How a helical minibinder meets a DsrE family protein

The surface covered here is a patch of helices and loops on a DsrE family protein from Gammaproteobacteria. It mixes acidic side chains, two neighboring arginines and a few small nonpolar footholds. The binder is a 66-residue helical minibinder. Every complex described is a computed model, and every effect on binding is an estimate from such models that no experiment has yet tested.

Target sequence: MHIAIATTWGPTDTTRATLPFLHARAAREQGDSVTLMLLHDAVLLANGDTAQDIVAFGPPPLGPIFDELAADPQVDVVVCTPCVKVRRIAEGDLHANTRLGTLGDFHRAIRENNATVANYG

Starting binder sequence: GEERRRAIEEVIRRIREALEREELTDELMRYVIRTTGYWDERMVKLKGRVRKNMLKIFLRMAEDEA

Co-folded model of the target and the binder:
């Protein structure tokens, strides 16, 4: 099965920033493929090493989880193009194994994979 | 206007100095956010690598505006 997960949560709420990644990891542990879309302030998590300092109350640190998911060929981490542009995040500074994309790309992934959708907004 | 441009140029200078010296204080964050109006003051609580990366973003925004 495929799950499409969208999130808008960035570093100002470390728990909500981490939860979508925990959901993606849980899906992978159950054999599902994942599209993970970072929108709004969530794109900050993909800026350089920002995710490495995201440690929520209770959840495990985000950094290693993000690294594991991005390196997984069954996980497609899509970083919102207009969102990074307005935030002046350089493409060369994006977290490894992520890609720029749009809501159009996200919706196409939903349609092409008959995905279940979860929204952390 | 002219006053904002001068303020933005000062913001640029102060961020560059702070990044070079690795002196990334709460006072700097407040100054930058209040002077530029970029983002919001919740960003002041962010520290470490997050703060450093946010200041680099603010610097790029300020350089574009100047």

On the target, D49 and D53 form an acidic cluster, with D41 and D93 further out. R87 and R88 supply positive charge, while P11, T12, L44 and I89 offer surfaces for packing. The starting binder answers mainly with its helix 4. There R49 pairs with target D49 and D53, N53 hydrogen-bonds to D49 and T50, and R60 pairs with D93. Ahead of that helix, W39 packs on D41, L44 and R87, while M43, K45 and L46 sit against T12. This design is the first template.

The first step combines the swaps M43Q and R60I. Relative to the template, the pair is predicted to bind worse. M43 had packed on target T12, and R60 had paired with D93 and hydrogen-bonded to the backbone of R88. The variant's modeled placement is too uncertain to read new contacts, but isoleucine has no charge to offer D93, which may be part of the problem. The template stays.

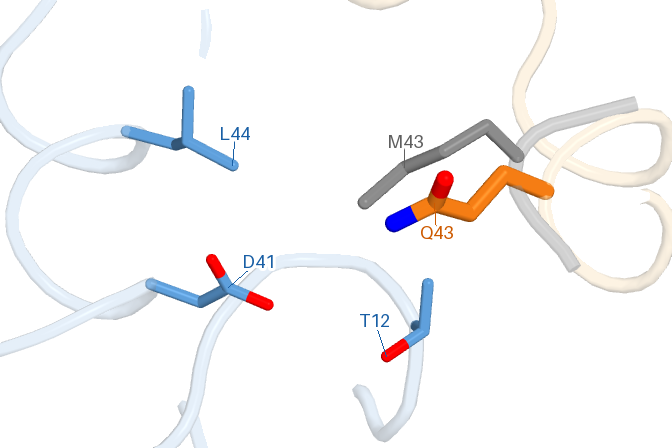
M43Q, with the old side chain gray, the new one orange and target residues T12, D41 and L44 blue, the variant laid onto the earlier design's pose. Only one of the repeated predictions is pictured each time, with dashes for its possible hydrogen bonds; the discussion ignores those that don't recur across predictions.

Next come K52R and A66V. The predicted outcome of this pair for engagement of the target is an improvement. K52 had no lasting contact, whereas R52 forms a salt bridge with target D49. Position 66 touches nothing before or after, and I57 additionally packs on R87. The new charge pairing is the likeliest reason, though the swaps were not separated. Both carry forward into the new template.

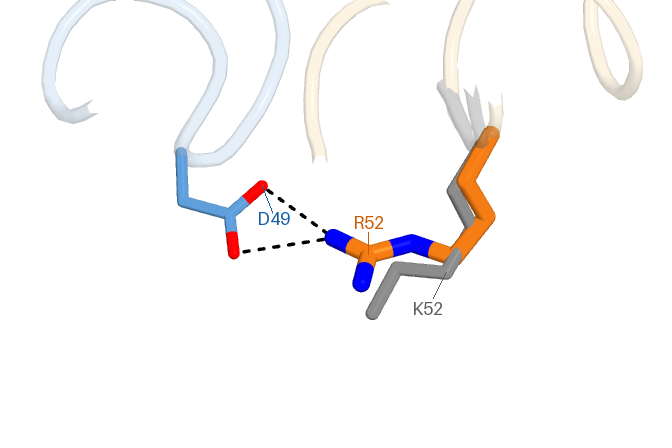
K52R beside target residue D49.

The following step makes K45T and R52Q. Bottom line on the pair: poorer predicted binding. K45 had packed on target T12 and hydrogen-bonded to its backbone; T45 does neither. Q52 loses the salt bridge with D49, as expected of an uncharged side chain, and I57 no longer packs on R87. The template is unchanged.

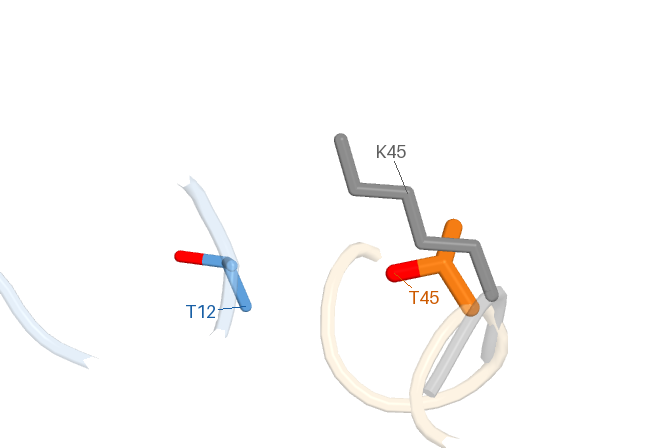
K45T beside target residue T12.

L46E and R60D are tried together. The pair likely disfavors complex formation, and by a large margin in the predictions. L46 had packed on target P11 and T12, while R60 served R88 and D93. No reliable pose emerges for the variant. An aspartate at 60 would put negative charge where R60 had paired with D93, a plausible source of repulsion. The template stays.

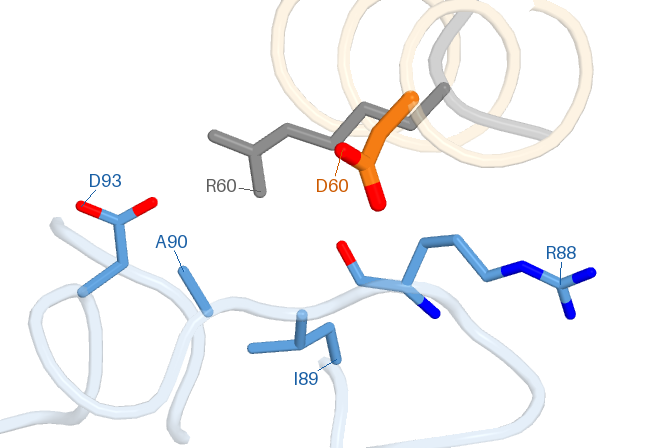
R60D near target residues R88, I89, A90 and D93, the variant laid onto the earlier design's pose.

Now R49M and D64E. For binding to the target, this pair is predicted to be strongly harmful. R49 had packed on target D49, Q52 and D53, with salt bridges to both aspartates, and D64 had paired with R88. The variant's pose is not dependable. D64E keeps its charge, but methionine cannot pair with the two aspartates, which probably matters. Neither swap is kept.

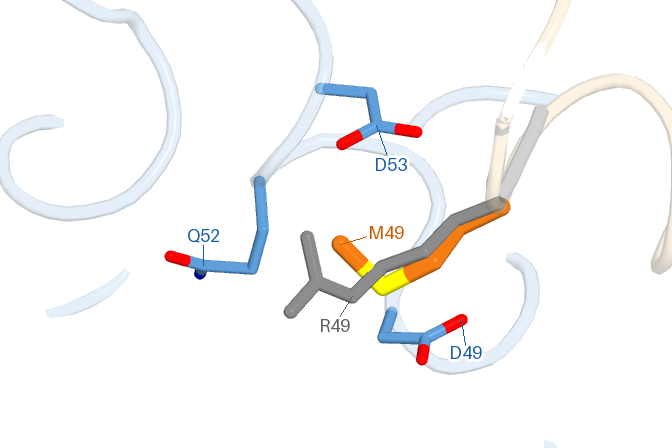
R49M near target residues D49, Q52 and D53.

M54N and M61V follow. Relative to the template, they are predicted to bind worse. M54 had packed on target L44, and the shorter, polar N54 makes only a marginal contact there, which may explain some of the loss. V61 still packs on R88, as M61 did. The template holds.

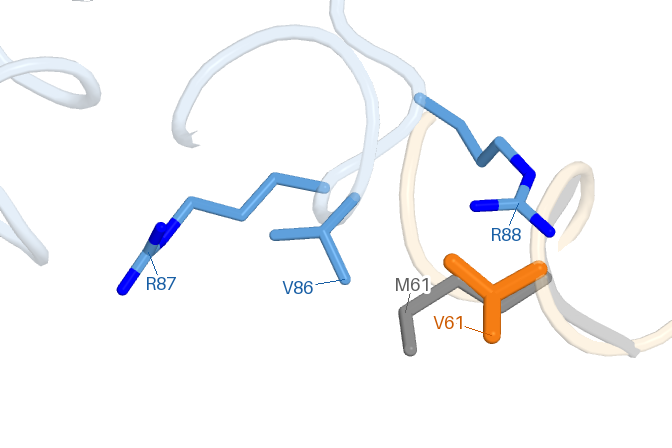
M61V near target residues V86, R87 and R88.

This step pairs R42N with N53T. The predicted outcome for engagement of the target is a large loss. In the template, R42 packs on target T12, and N53 hydrogen-bonds to D49 and T50. The variant has no trustworthy pose. Threonine can still hydrogen-bond, so the contacts alone do not explain how severe the result is. Both swaps are dropped.

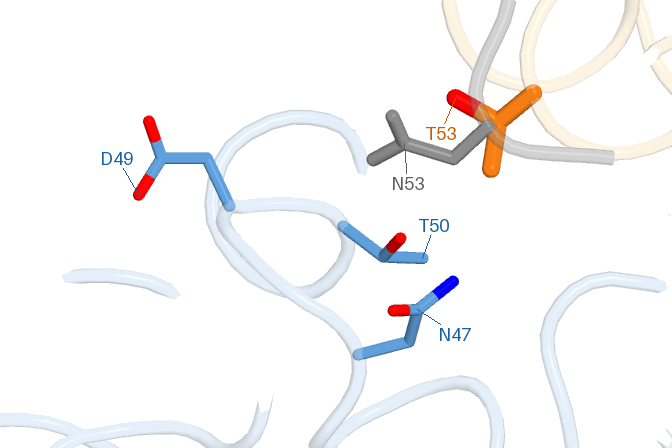
N53T near target residues N47, D49 and T50.

W39V and L46W are next. Bottom line on the two: poorer predicted binding. W39 had hydrogen-bonded to target D41 and packed on D41, L44 and R87; V39 keeps none of this, plausibly because it is much smaller and its side chain cannot hydrogen-bond. W46 still packs on P11 but leaves T12. Nearby, K45 loses both its contacts with T12, and V50 loses T50. The template stays.

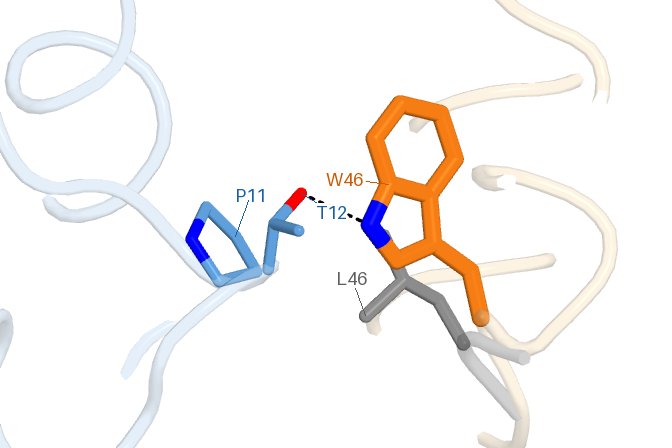
L46W near target residues P11 and T12.

M43E and V50E bring two acids to the binder. Together they likely disfavor complex formation, with a large predicted drop. M43 had packed on target T12, and V50 on P11 and T50. The model cannot settle on a pose, but a charged glutamate is probably a poor replacement for a nonpolar side chain packed on P11. The template is untouched.

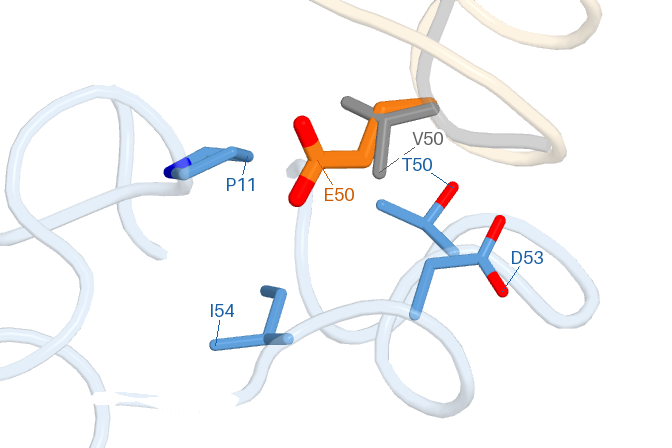
V50E near target residues P11, T50, D53 and I54.

Three swaps come together here: L24D, L46P and I57N. For binding to the target, the trio is predicted to be strongly harmful. L24 had no lasting contact, L46 packed on target P11 and T12, and I57 packed on R87 and I89. With no dependable pose for the variant, the contacts do not show which swap is at fault. None is kept.

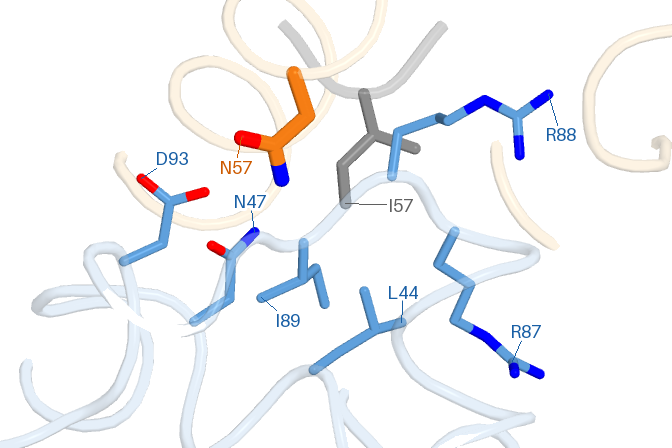
I57N near target residues L44, N47, R87, R88, I89 and D93.

I57N returns, now with V50A. Relative to the template, this pair is predicted to bind better. N57 gives up the packing of I57 and hydrogen-bonds to target N47, while A50 still packs on P11 but leaves T50. Elsewhere, R42 gains a salt bridge with D41, Y38 packs on R88, and W39 exchanges its contacts with D41 and L44 for a hydrogen bond to the backbone of R87. The new polar contacts may outweigh the lost packing, but the credit is shared. Both swaps enter the template.

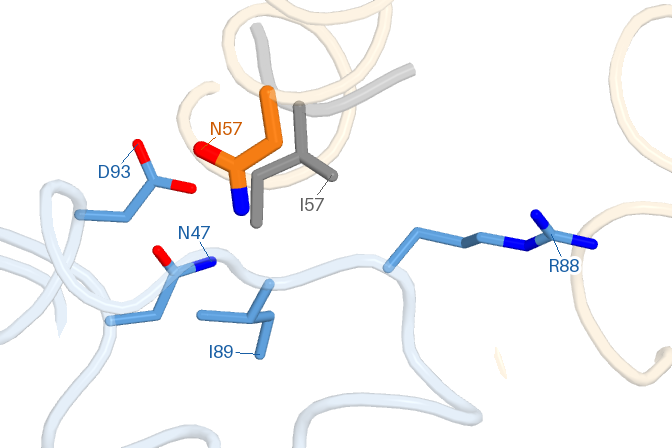
I57N near target residues N47, R88, I89 and D93, the old binder laid onto the new pose.

I15L and L24D both lie away from the interface. Their predicted outcome for engagement of the target is a loss. Neither position has a lasting target contact before or after. M43 gains packing on target L44, while L46 loses P11. These small shifts do not explain the result. The template remains as it was.

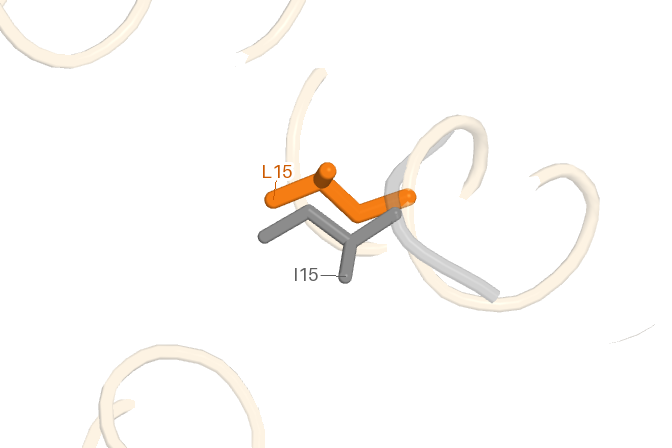
I15L, with no target residue close enough to be drawn.

M29F and L46P are now combined. Bottom line on the pair: much poorer predicted binding. Position 29 touches nothing in either form. L46 had packed on target P11 and L44, but P46 only grazes L44. N57 gains a hydrogen bond to the backbone of R88, yet W39 loses its bond to the backbone of R87 and R42 its salt bridge with D41. That lost charge pair may contribute. The template stays.

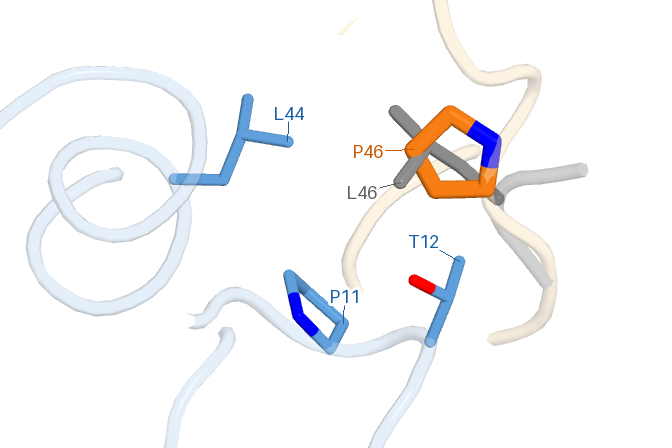
L46P near target residues P11, T12 and L44.

L46P is tried again, this time with G1S and I8L. The trio likely favors complex formation in the predictions. Positions 1 and 8 make no lasting contacts, while P46 now packs on target P11 and T12. K45 regains its packing on T12 and its hydrogen bond to that residue's backbone, and Y38 hydrogen-bonds to the backbone of V86. W39 loses its bond to the backbone of R87, and M54 its packing there. The renewed contacts around T12 may help, but no single swap can be credited. All three carry forward.

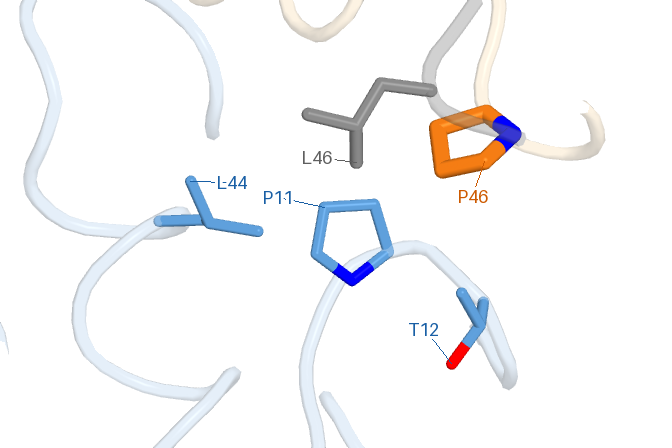
L46P in this new setting, near target residues P11, T12 and L44.

N57D and R60T follow. For binding to the target, the pair is predicted to be strongly harmful. D57 keeps the hydrogen bond to target N47 but stops packing on R88 and I89, and it sits close to D93. T60 loses both the salt bridge with D93 and the bond to the backbone of R88. Adding a negative charge near D93 while removing a positive one is a likely cause. The template is kept.

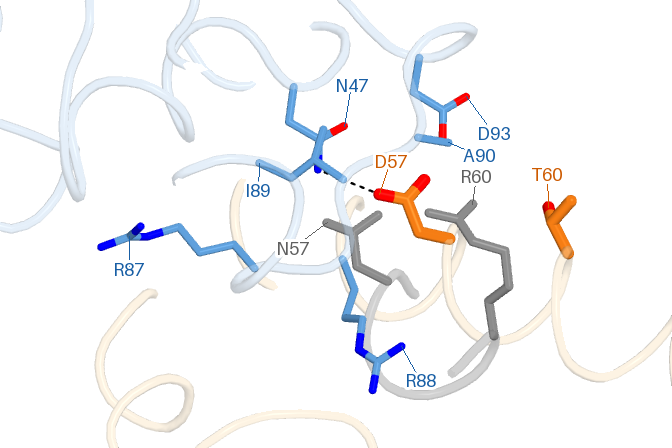
N57D and R60T near target residues N47, R87, R88, I89, A90 and D93.

The next pair is Y38A and N53E. Relative to the template, it is predicted to bind far worse. Y38 had hydrogen-bonded to the backbone of target V86, and N53 to the backbone of N47 and to D49 and T50. The variant's pose is unreliable, but a glutamate at 53 would bring negative charge toward D49, probably unfavorably. Both swaps are set aside.

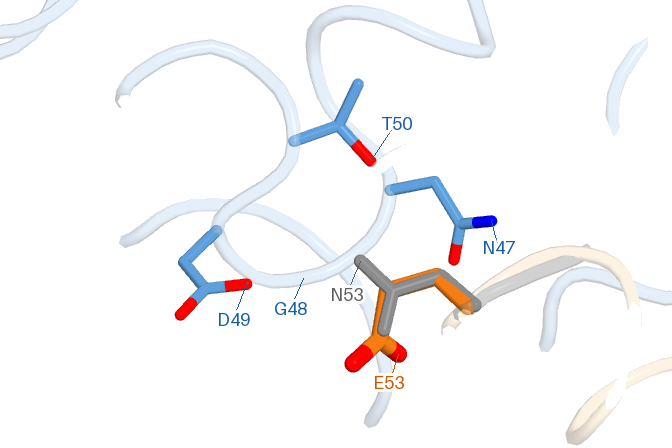
N53E near target residues N47, G48, D49 and T50.

M43F and N57W add aromatic bulk. The predicted outcome for engagement of the target is a large loss. M43 had made only light contact with target T12, D41 and L44, while N57 hydrogen-bonded to N47 and packed on R88 and I89. No firm pose is found. Tryptophan may simply be too large for the place asparagine occupies. The template does not change.

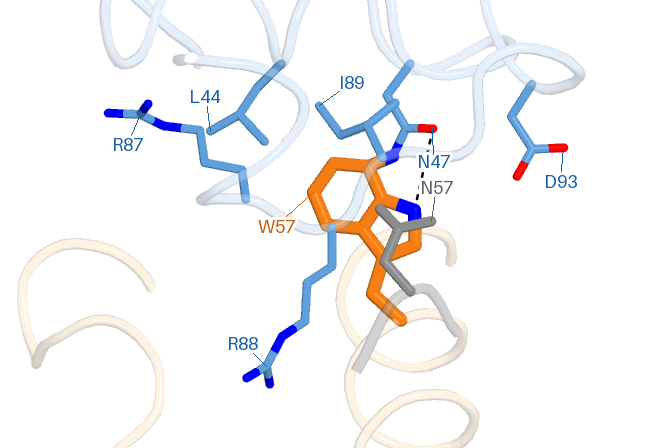
N57W near target residues L44, N47, R87, R88, I89 and D93.

R49K and M61Y are made together. Bottom line on the pair: improved predicted binding. K49 still packs on target D49 and D53, and its backbone still hydrogen-bonds to D53, although the salt bridges of R49 are no longer seen. Y61 packs on R88, as M61 did. M43 again packs on T12, and N57 gains a hydrogen bond to the backbone of R88. Lysine's retained positive charge probably makes it tolerable beside the aspartates, but the contacts do not say which swap brings the gain. Both are kept.

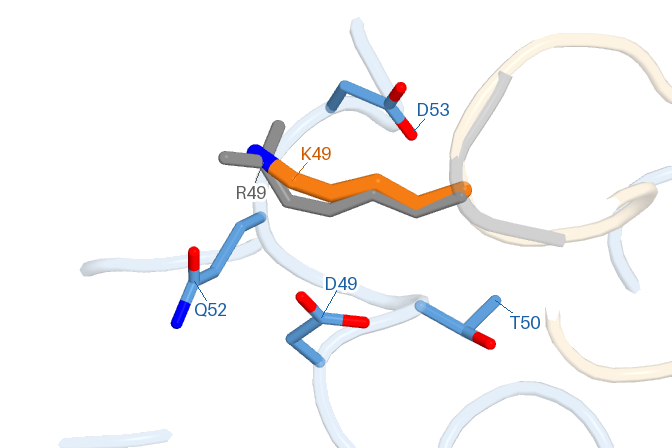
R49K near target residues D49, T50, Q52 and D53.

This last template is the best design overall, and it is predicted to bind far better than the starting one.

Final binder sequence: SEERRRALEEVIRRIREALEREELTDELMRYVIRTTGYWDERMVKPKGKARRNMLKNFLRYAEDEV

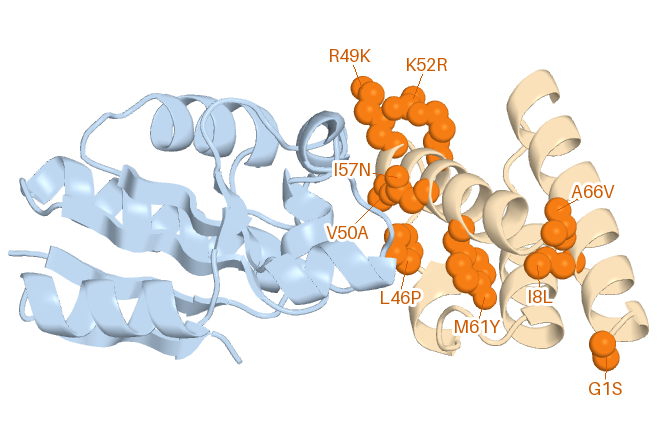
The whole final complex, target pale blue and binder pale orange, with the side chains that differ from the start as orange spheres.

What the predictions favor, above all, is positive charge on helix 4 facing the target's acids. Position 60 wants arginine, for D93 and the backbone of R88; isoleucine, aspartate and threonine all appear in losing pairs. Position 52 favors arginine, for D49. Position 49 accepts arginine or lysine near D49 and D53, while methionine fell in a losing pair. At 42, arginine can pair with D41.

Between these charges, the predictions favor compact polar side chains. Asparagine at 53 reaches N47, D49 and T50, and asparagine at 57 reaches N47 and the backbone of R88. Position 57 depends on its surroundings, since I57N lost in one combination and won in another.

Around P11 and T12, a lysine at 45, methionine at 43 and small nonpolar alanine at 50 fit best. Proline at 46 is conditional: it lost twice and won once, each time with different partners. M54 suits L44, tyrosine at 61 suits R88, and tyrosine at 38 can reach the backbone of V86.

The clearest thing to avoid is new negative charge facing D49, D53 or D93. Glutamate among the packing residues near P11 and tryptophan at 57 also look unpromising. Because every step changed at least two residues, these preferences for single positions remain inferences.